The target is a ferritin/DPS domain-containing protein from Chlamydiia.

Target sequence: MTINLNLDQSVRQQIAQFLSLILSDTYVLYVKTQNFHWNLIDSRFYALHNFLEKQYKELAEATDELAERIRMLGEQAPGSLKQFLEMTSLKESDGDLGGDDMLQKLLKDHESICGHLRERIDQSSELGDEGTADLLIQRLRAHEKAAWMLRSHF

Starting minibinder: GPNSPRDPNNPMAKTPAAKARRRELHRQIRRFKRLMRKAEERGDERGYQLFAATVAKLKEQLAQV

Structure prediction before any mutation:
Amino acid sequence: MTINLNLDQSVRQQIAQFLSLILSDTYVLYVKTQNFHWNLIDSRFYALHNFLEKQYKELAEATDELAERIRMLGEQAPGSLKQFLEMTSLKESDGDLGGDDMLQKLLKDHESICGHLRERIDQSSELGDEGTADLLIQRLRAHEKAAWMLRSHF
Amino acid sequence: GPNSPRDPNNPMAKTPAAKARRRELHRQIRRFKRLMRKAEERGDERGYQLFAATVAKLKEQLAQV
Repeated sequence: MTINLNLDQSVRQQIAQFLSLILSDTYVLYVKTQNFHWNLIDSRFYALHNFLEKQYKELAEATDELAERIRMLGEQAPGSLKQFLEMTSLKESDGDLGGDDMLQKLLKDHESICGHLRERIDQSSELGDEGTADLLIQRLRAHEKAAWMLRSHF
Repeated sequence: GPNSPRDPNNPMAKTPAAKARRRELHRQIRRFKRLMRKAEERGDERGYQLFAATVAKLKEQLAQV
């Protein structure tokens, strides 16, 4: 089947690889945020428990959006935990941490993803895929908001 | 064989379609090389590796046109 999005196949394959990197980071951060939500022991528990739940739910929804964009480009999305761990730039964490350490780790991860997103936005635009660039800009703003909210705890 | 469309001595290699394909491949190679250099300058090692692989793939395709 021929895919006519006015993007060459080499471009679509390259963009799908960018999205797969971001998807993998997003999925790992989703699991990490959920882990901290489950295992949090902190005097701010009521607020933080709800806050982290909202964050991981937003990340879960984002994984679907990223994976579907890969499929729209005609490429297979990565969909296994092994693939995500192999591709992610993030490090996993266990839940045996203090609340401030949990928040600091999440903050650093959101900031790292922002840096990656800025590169992938620029590269997607240069390749002529403004649809993907727009999606990644939306992700950038979401991660910047999350980072700001996390940073405001310090 | 020698009459294969991929044979560099094949007369089909001089058609307007083959010439247009070579021009497109050269254009794409320059494009990805530029992205590759930008990735290197910015320390984007993962981007650099992905672009380098794409350039290699395009060069192989060019050799077969």

Every structure and outcome here comes from computational prediction, with nothing measured in an assay.

## Mutant 1: F32I

The binder's Phe32, in helix 1, rests against the target's Ser10, Val11, Gln14 and Leu127. True or false: F32I strengthens predicted binding.

Result: False; predicted binding is essentially unchanged, and the starting design remains the parent, the design to beat. Ile32 only grazes the target's Gln14 and Leu127. Elsewhere, the binder's Arg46 gains contacts, including a salt bridge to the target's Asp25, which may offset the lost packing.

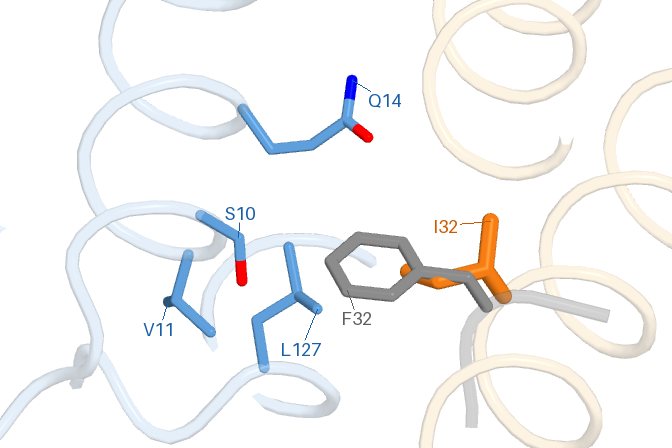
F32I beside Ser10, Val11, Gln14 and Leu127, with the old side chain gray, the new one orange and target residues blue. Each close-up shows one of several predicted models, with close polar atoms joined by dashes; some don't hold up in repeat predictions, and the text doesn't count them.

## Mutant 2: K57N

The binder's Lys57, in helix 2, hydrogen-bonds to the target's Gln13. Does K57N leave predicted binding increased, decreased or unchanged?

Result: Unchanged, and the parent stays. The shorter Asn57 makes no lasting contact, so that hydrogen bond appears dispensable.

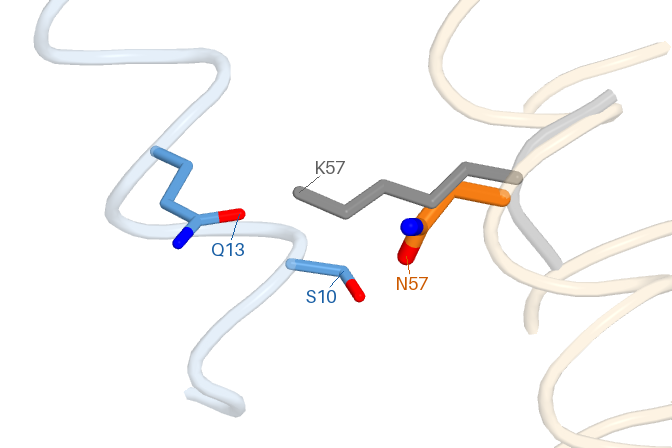
K57N with the target's Ser10 and Gln13.

## Mutant 3: K38M/A39K

In binder helix 1, Lys38 forms a salt bridge with the target's Glu126, while Ala39 has no stable contact. Could K38M/A39K cost the binder some grip?

Result: Yes, the predicted grip loosens, and the mutant is dropped. It has no reliable placement on the target. Methionine cannot form the salt bridge, a plausible cause, though the bulkier Lys39 may share the blame.

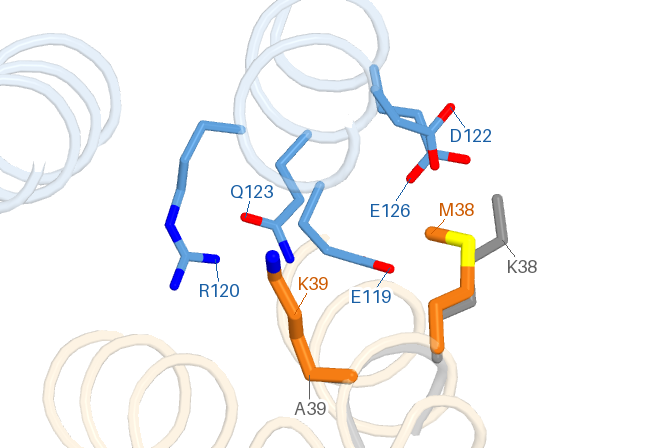
K38M/A39K overlaid on the parent's pose, near the target's Asp122, Gln123 and Glu126.

## Mutant 4: Q28E/R31Q

In binder helix 1, Gln28 brushes the target's Asp8 and Val11, and Arg31 lies against the target's Leu127, hydrogen-bonding to its backbone. Would Q28E/R31Q bind more weakly than the parent, or more strongly?

Result: More strongly, the prediction says, and this becomes the parent. Glu28 hydrogen-bonds to the target's Ser10, despite sitting near the like-charged Asp8. Gln31 keeps the Leu127 packing without the backbone bond. The new hydrogen bond may help, but neither mutation is tested alone.

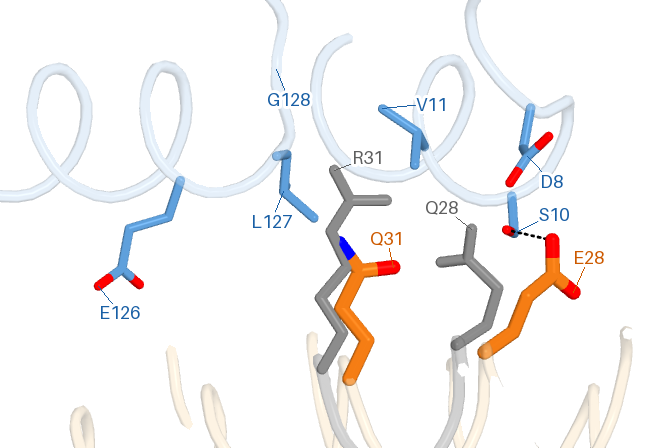
Q28E/R31Q with the target's Asp8, Ser10 and Leu127.

## Mutant 5: A13S/E28Q/Q31S

The binder's Ala13 is in a loop with no stable target contact, while Glu28 bonds to the target's Ser10 and Gln31 leans on Leu127. True or false: A13S/E28Q/Q31S strengthens predicted binding.

Result: False; predicted binding gets much weaker, and the parent stays. The binding arrangement becomes uncertain. Since the starting design manages with Gln28, suspicion falls more on Ser31, which may be too short to cover the target's Leu127.

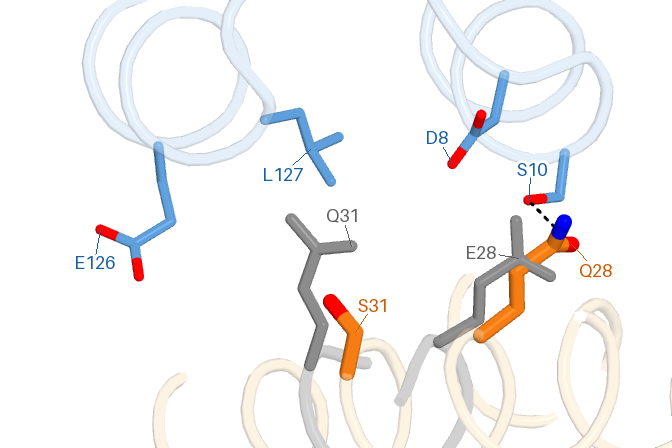
E28Q and Q31S with the target's Asp8, Ser10 and Leu127.

## Mutant 6: G47W/L50H

In binder helix 2, Gly47 just reaches the target's Arg120, and Leu50 sits against Gln17 and Phe18. Classify the predicted effect of G47W/L50H on binding: increased, decreased or unchanged?

Result: Decreased, with no dependable docked structure, so neither mutation is kept. Tryptophan may not fit where glycine sat, and the more polar histidine may be a poorer partner for the target's Phe18.

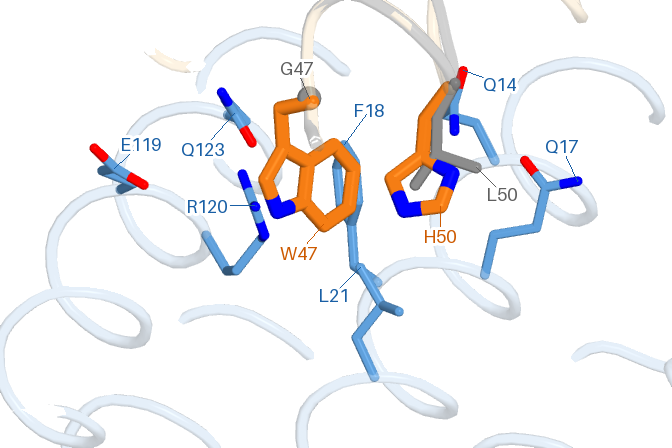
G47W/L50H overlaid on the parent's pose, near the target's Gln17, Phe18 and Arg120.

## Mutant 7: L35K/K38E/F51M

The binder's Leu35, in helix 1, contacts the target's Glu126 and Leu127, and Lys38 pairs with Glu126. Phe51, in binder helix 2, meets the target's Gln14, Phe18 and Gln123. Could L35K/K38E/F51M weaken the hold?

Result: Yes, the predicted hold loosens sharply, and the mutant is discarded. No trustworthy complex emerges. Glu38 would turn attraction to the target's Glu126 into repulsion, and Lys35 would put a charge against Leu127. The part played by Met51 cannot be separated out.

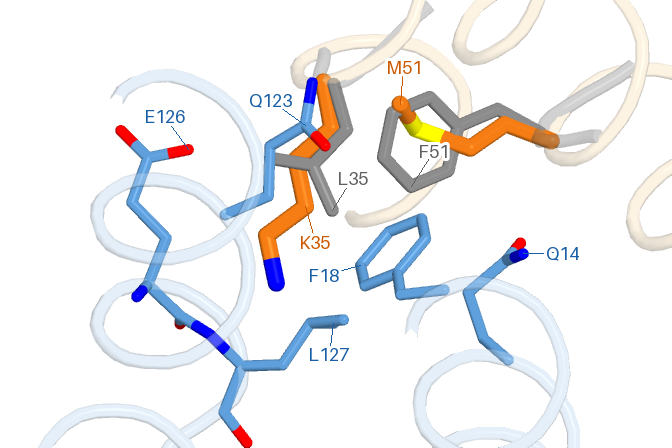
L35K and F51M overlaid on the parent's pose, near the target's Phe18, Glu126 and Leu127.

## Mutant 8: D44E/F51Y/T54L

Asp44, in the loop between the binder's helices, pairs with the target's Arg120 and hydrogen-bonds to Gln123, close to the like-charged Glu119. The binder's Phe51 contacts the target's Gln14, Phe18 and Gln123, and Thr54 hydrogen-bonds to Gln14. Would D44E/F51Y/T54L bind more weakly or more strongly?

Result: Far more weakly in the prediction, and the parent stands. The mutant finds no clear position. All three side chains grow, so crowding is plausible, and Leu54 cannot make threonine's hydrogen bond.

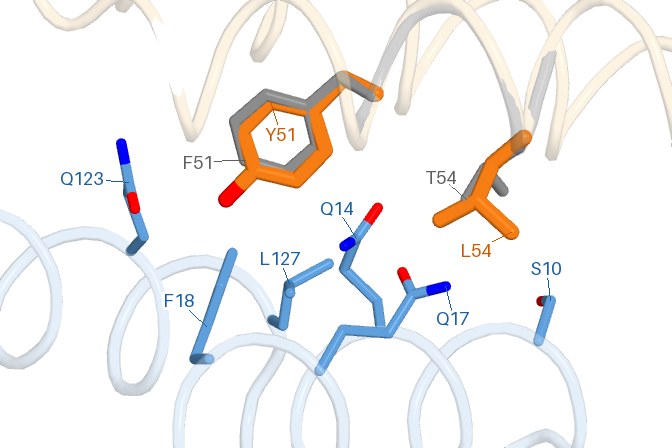
F51Y and T54L overlaid on the parent's pose, near the target's Gln14, Phe18 and Gln123.

## Mutant 9: E24Q/E60A

Glu24, in binder helix 1, lies near the target's like-charged Asp8, while Glu60, in helix 2, has no stable contact. True or false: E24Q/E60A strengthens predicted binding.

Result: False; predicted binding is about the same, and the parent stays. Gln24 trades the repulsion for a hydrogen bond to the target's Asp8, and Ala60 remains out of contact. The swap looks favorable but is evidently not enough here.

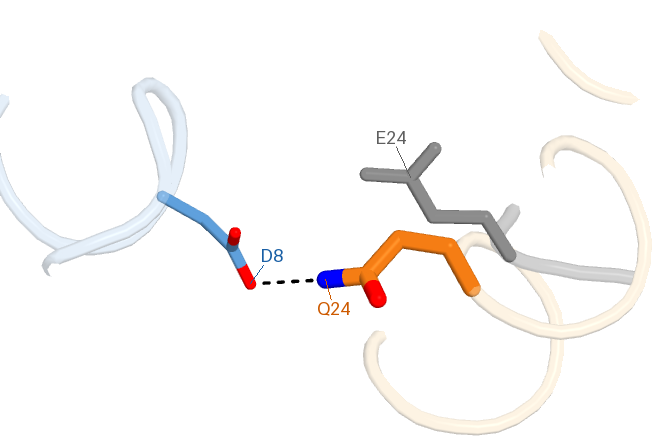
E24Q with the target's Asp8.

## Mutant 10: R46N

Arg46, in binder helix 2, lies against the target's Leu21 and hydrogen-bonds to the backbone of Met87. Is predicted binding increased, decreased or unchanged by R46N?

Result: Greatly decreased, so Arg46 stays. This mutation alone leaves the binder without a convincing pose. Asparagine probably lacks the length to cover the target's Leu21 and still reach the Met87 loop.

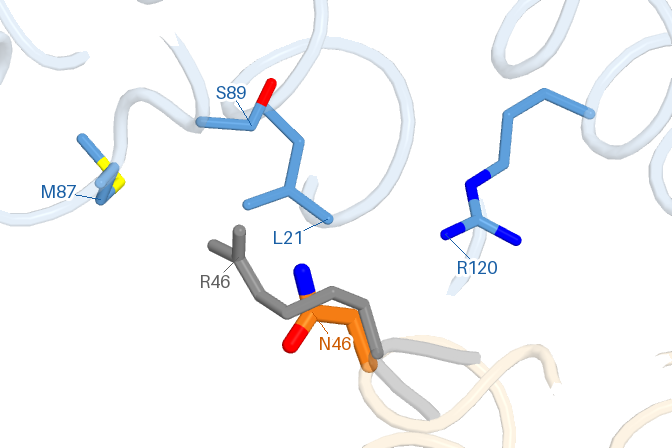
R46N with the target's Leu21, Met87, Ser89 and Arg120.

## Mutant 11: E28L/K38R/L50V

The binder's Glu28 bonds to the target's Ser10, Lys38 pairs with Glu126, and Leu50 contacts Gln17 and Phe18. Could E28L/K38R/L50V cost some grip?

Result: No, the predicted grip stays about as before, and the parent is retained. Leu28 rests on the target's Asp8, Arg38 bridges both Asp122 and Glu126, and Val50 only skims Gln14. The binder's Arg21 gains a salt bridge to the target's Asp8, while its Asp44 loses the bonds to Arg120 and Gln123. Gains and losses seem to cancel.

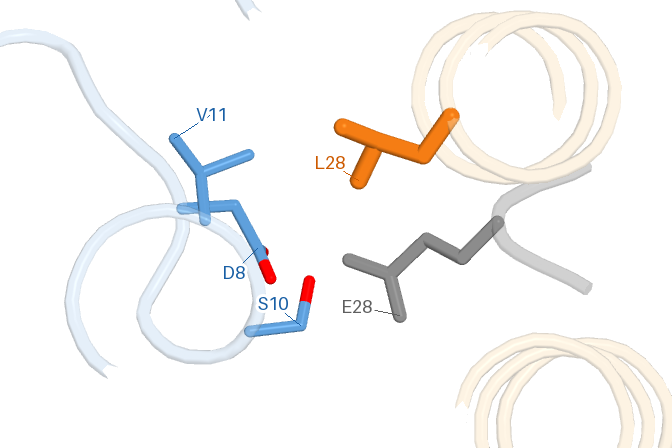
E28L with the target's Asp8, Ser10 and Val11.

## Mutant 12: K38L/R46K/L58V

The binder's Lys38 pairs with the target's Glu126, Arg46 engages Leu21 and Met87, and Leu58, in helix 2, grazes Ser10. Would K38L/R46K/L58V bind more weakly or more strongly?

Result: Much more weakly, as modelled, and the mutant is set aside. Its placement is unresolved. Leu38 gives up the salt bridge, and Lys46 keeps arginine's charge but lacks its broad hydrogen-bonding tip. Either could account for the drop.

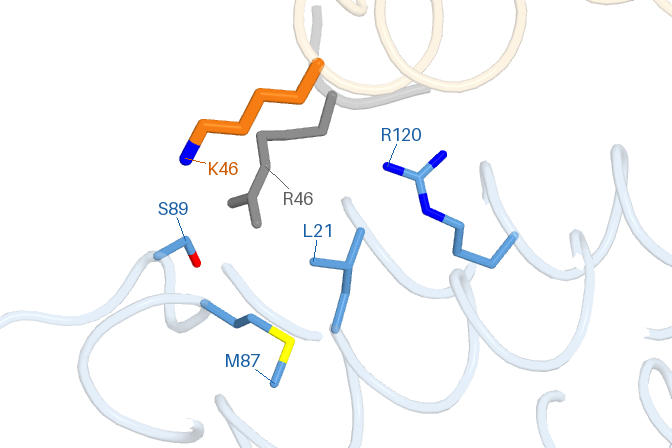
R46K overlaid on the parent's pose, near the target's Leu21 and Met87.

## Mutant 13: E24Q/E41R/E60A

The binder's Glu24 sits near the target's Asp8, while Glu41, in helix 1, and Glu60 make no lasting contact. True or false: E24Q/E41R/E60A strengthens predicted binding.

Result: True, predicted binding improves, making this the new parent. Gln24 lightly touches the target's Asp8, and Arg41 and Ala60 stay out of contact. The binder's Lys38 adds a salt bridge to the target's Asp122, while Lys57 lets go of Gln13.

Only E41R separates this from mutant 9, so it makes the difference in this background. The effect is presumably indirect, perhaps a better charge match to the target's acidic Glu119, Asp122 and Glu126.

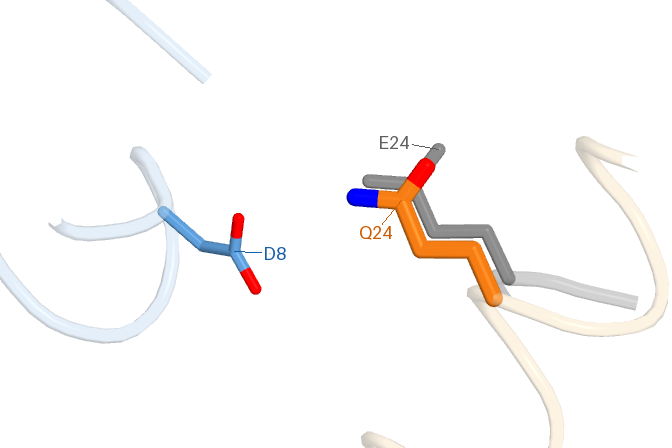
E24Q with the target's Asp8.

## Mutant 14: F51L

The binder's Phe51 sits against the target's Gln14, Phe18 and Gln123. Classify the predicted effect of F51L on binding: increased, decreased or unchanged?

Result: Greatly increased, and F51L joins the parent. Leu51 keeps the target's Gln14 and Phe18 but leaves Gln123. The binder's Arg46 gains a salt bridge to the target's Asp25 and packing against Ser89, though it also nears the like-charged Arg120.

A smaller hydrophobic side chain may let helix 2 seat better. Mutant 1 gains the same Arg46 contacts without improving, so they may not be the whole explanation.

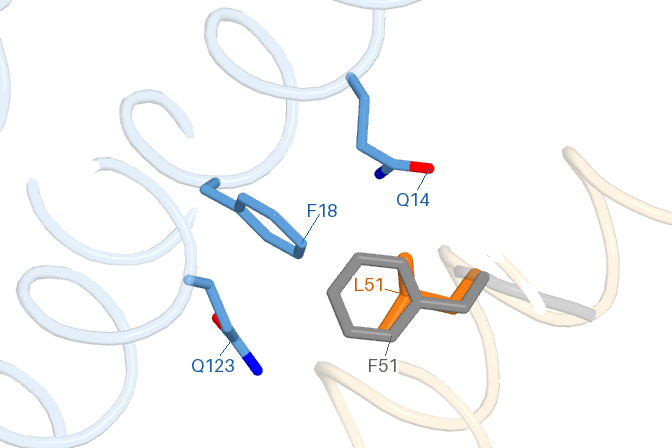
F51L with the target's Gln14, Phe18 and Gln123.

## Mutant 15: Q24N/A39Q/D44R

In the current parent, Gln24 hydrogen-bonds to the target's Asp8, Ala39 brushes Gln123, and Asp44 lies against Glu119 while bonding to Arg120 and Gln123. Could Q24N/A39Q/D44R loosen the binder's hold?

Result: Yes, the predicted hold loosens drastically, and the parent stays. No reliable complex forms. Arg44 would face the target's Arg120 with the same charge, and Gln39 may crowd Gln123, though neither is tested separately.

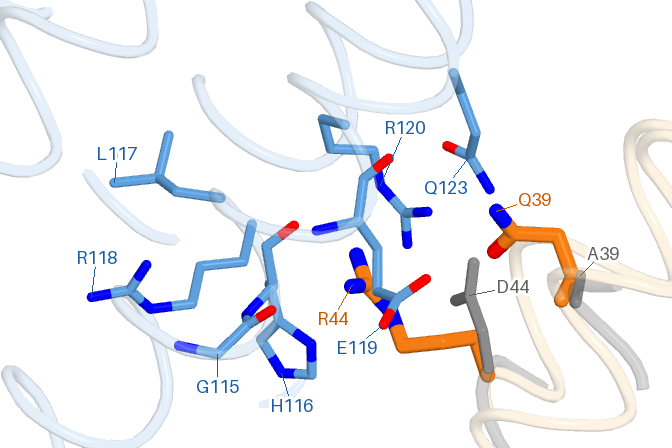
A39Q and D44R overlaid on the parent's pose, near the target's Glu119, Arg120 and Gln123.

## Mutant 16: F32G/R34K/D44V

The binder's Phe32 covers the target's Ser10, Val11, Gln14 and Leu127. Its Arg34, in helix 1, pairs with the target's Glu126, and its Asp44 bonds to Arg120 and Gln123. Would F32G/R34K/D44V bind more weakly or more strongly?

Result: Far more weakly by prediction, with no settled pose, so none is kept. Unlike the tolerated isoleucine, Gly32 offers no side chain and may destabilize the helix. Val44 also forfeits aspartate's polar bonds.

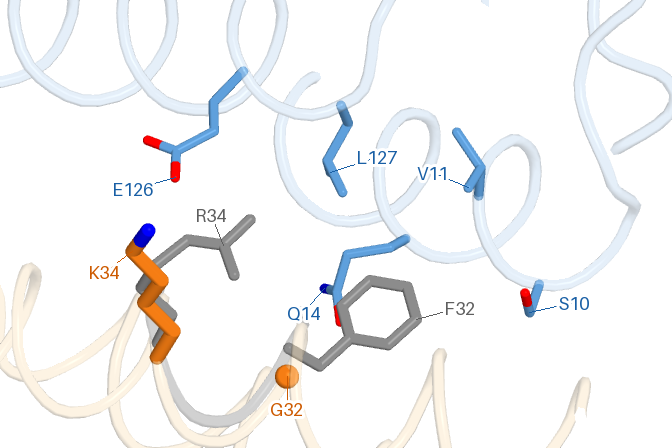
F32G and R34K overlaid on the parent's pose, near the target's Val11, Glu126 and Leu127.

## Mutant 17: Q24W/L35A

The binder's Gln24 bonds to the target's Asp8, and Leu35 presses against Glu126 and Leu127. True or false: Q24W/L35A strengthens predicted binding.

Result: False; predicted binding falls steeply, and the parent stays. The docking becomes uncertain. Ala35 would leave a gap beside the target's Leu127, and Trp24 may be too bulky near Asp8.

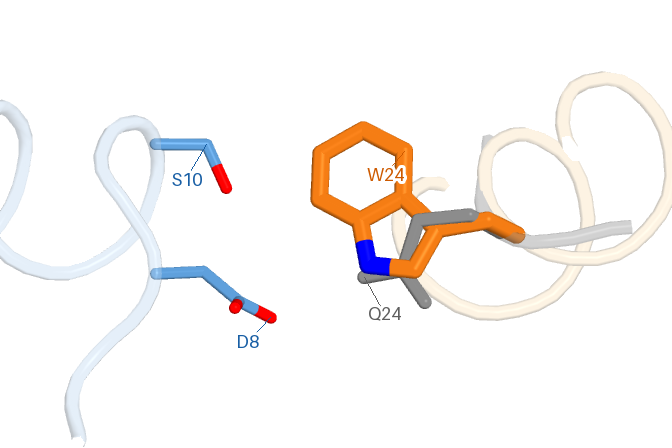
Q24W overlaid on the parent's pose, near the target's Asp8 and Ser10.

## What this target wants

The best design is mutant 14, carrying E24Q/Q28E/R31Q/E41R/F51L/E60A. It has a confidently modelled interface and is predicted to bind far better than the start.

Final sequence: GPNSPRDPNNPMAKTPAAKARRRQLHREIRQFKRLMRKAERRGDERGYQLLAATVAKLKAQLAQV

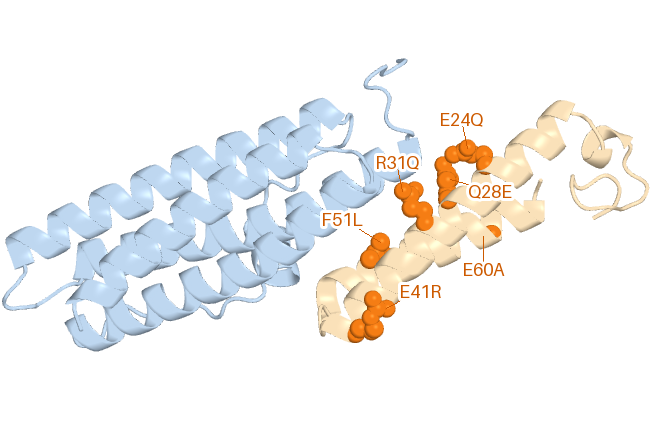
The final complex, with the target pale blue, the binder pale orange and side chains that differ from the start as orange spheres.

The predictions favor hydrophobic cover for the target's Leu127 and Phe18. The binder supplies it with Phe32 and Leu35 in helix 1, helped by Gln31, and with Leu50 and Leu51 in helix 2. Fit seems to matter more than bulk: leucine clearly beats phenylalanine at 51, and isoleucine is tolerated at 32.

They also favor positive charge facing the target's Glu119, Asp122 and Glu126, from binder positions 34, 38 and 42, with Arg41 apparently helping indirectly. The binder's Arg46 is the clearest single requirement, reaching the target's Leu21, Asp25 and Met87 loop. Its Asp44 complements the target's Arg120, and polar residues at 24, 28 and 54 add hydrogen bonds, while the bond from Lys57 looks optional.

Above all, the predictions argue against shortening Arg46. They also discourage removing the positive charge at 38, replacing Leu35 or Asp44, stripping 31 or 32 to a tiny residue, and adding bulk at 39 or 47, though these warnings all come from mutants with several changes at once.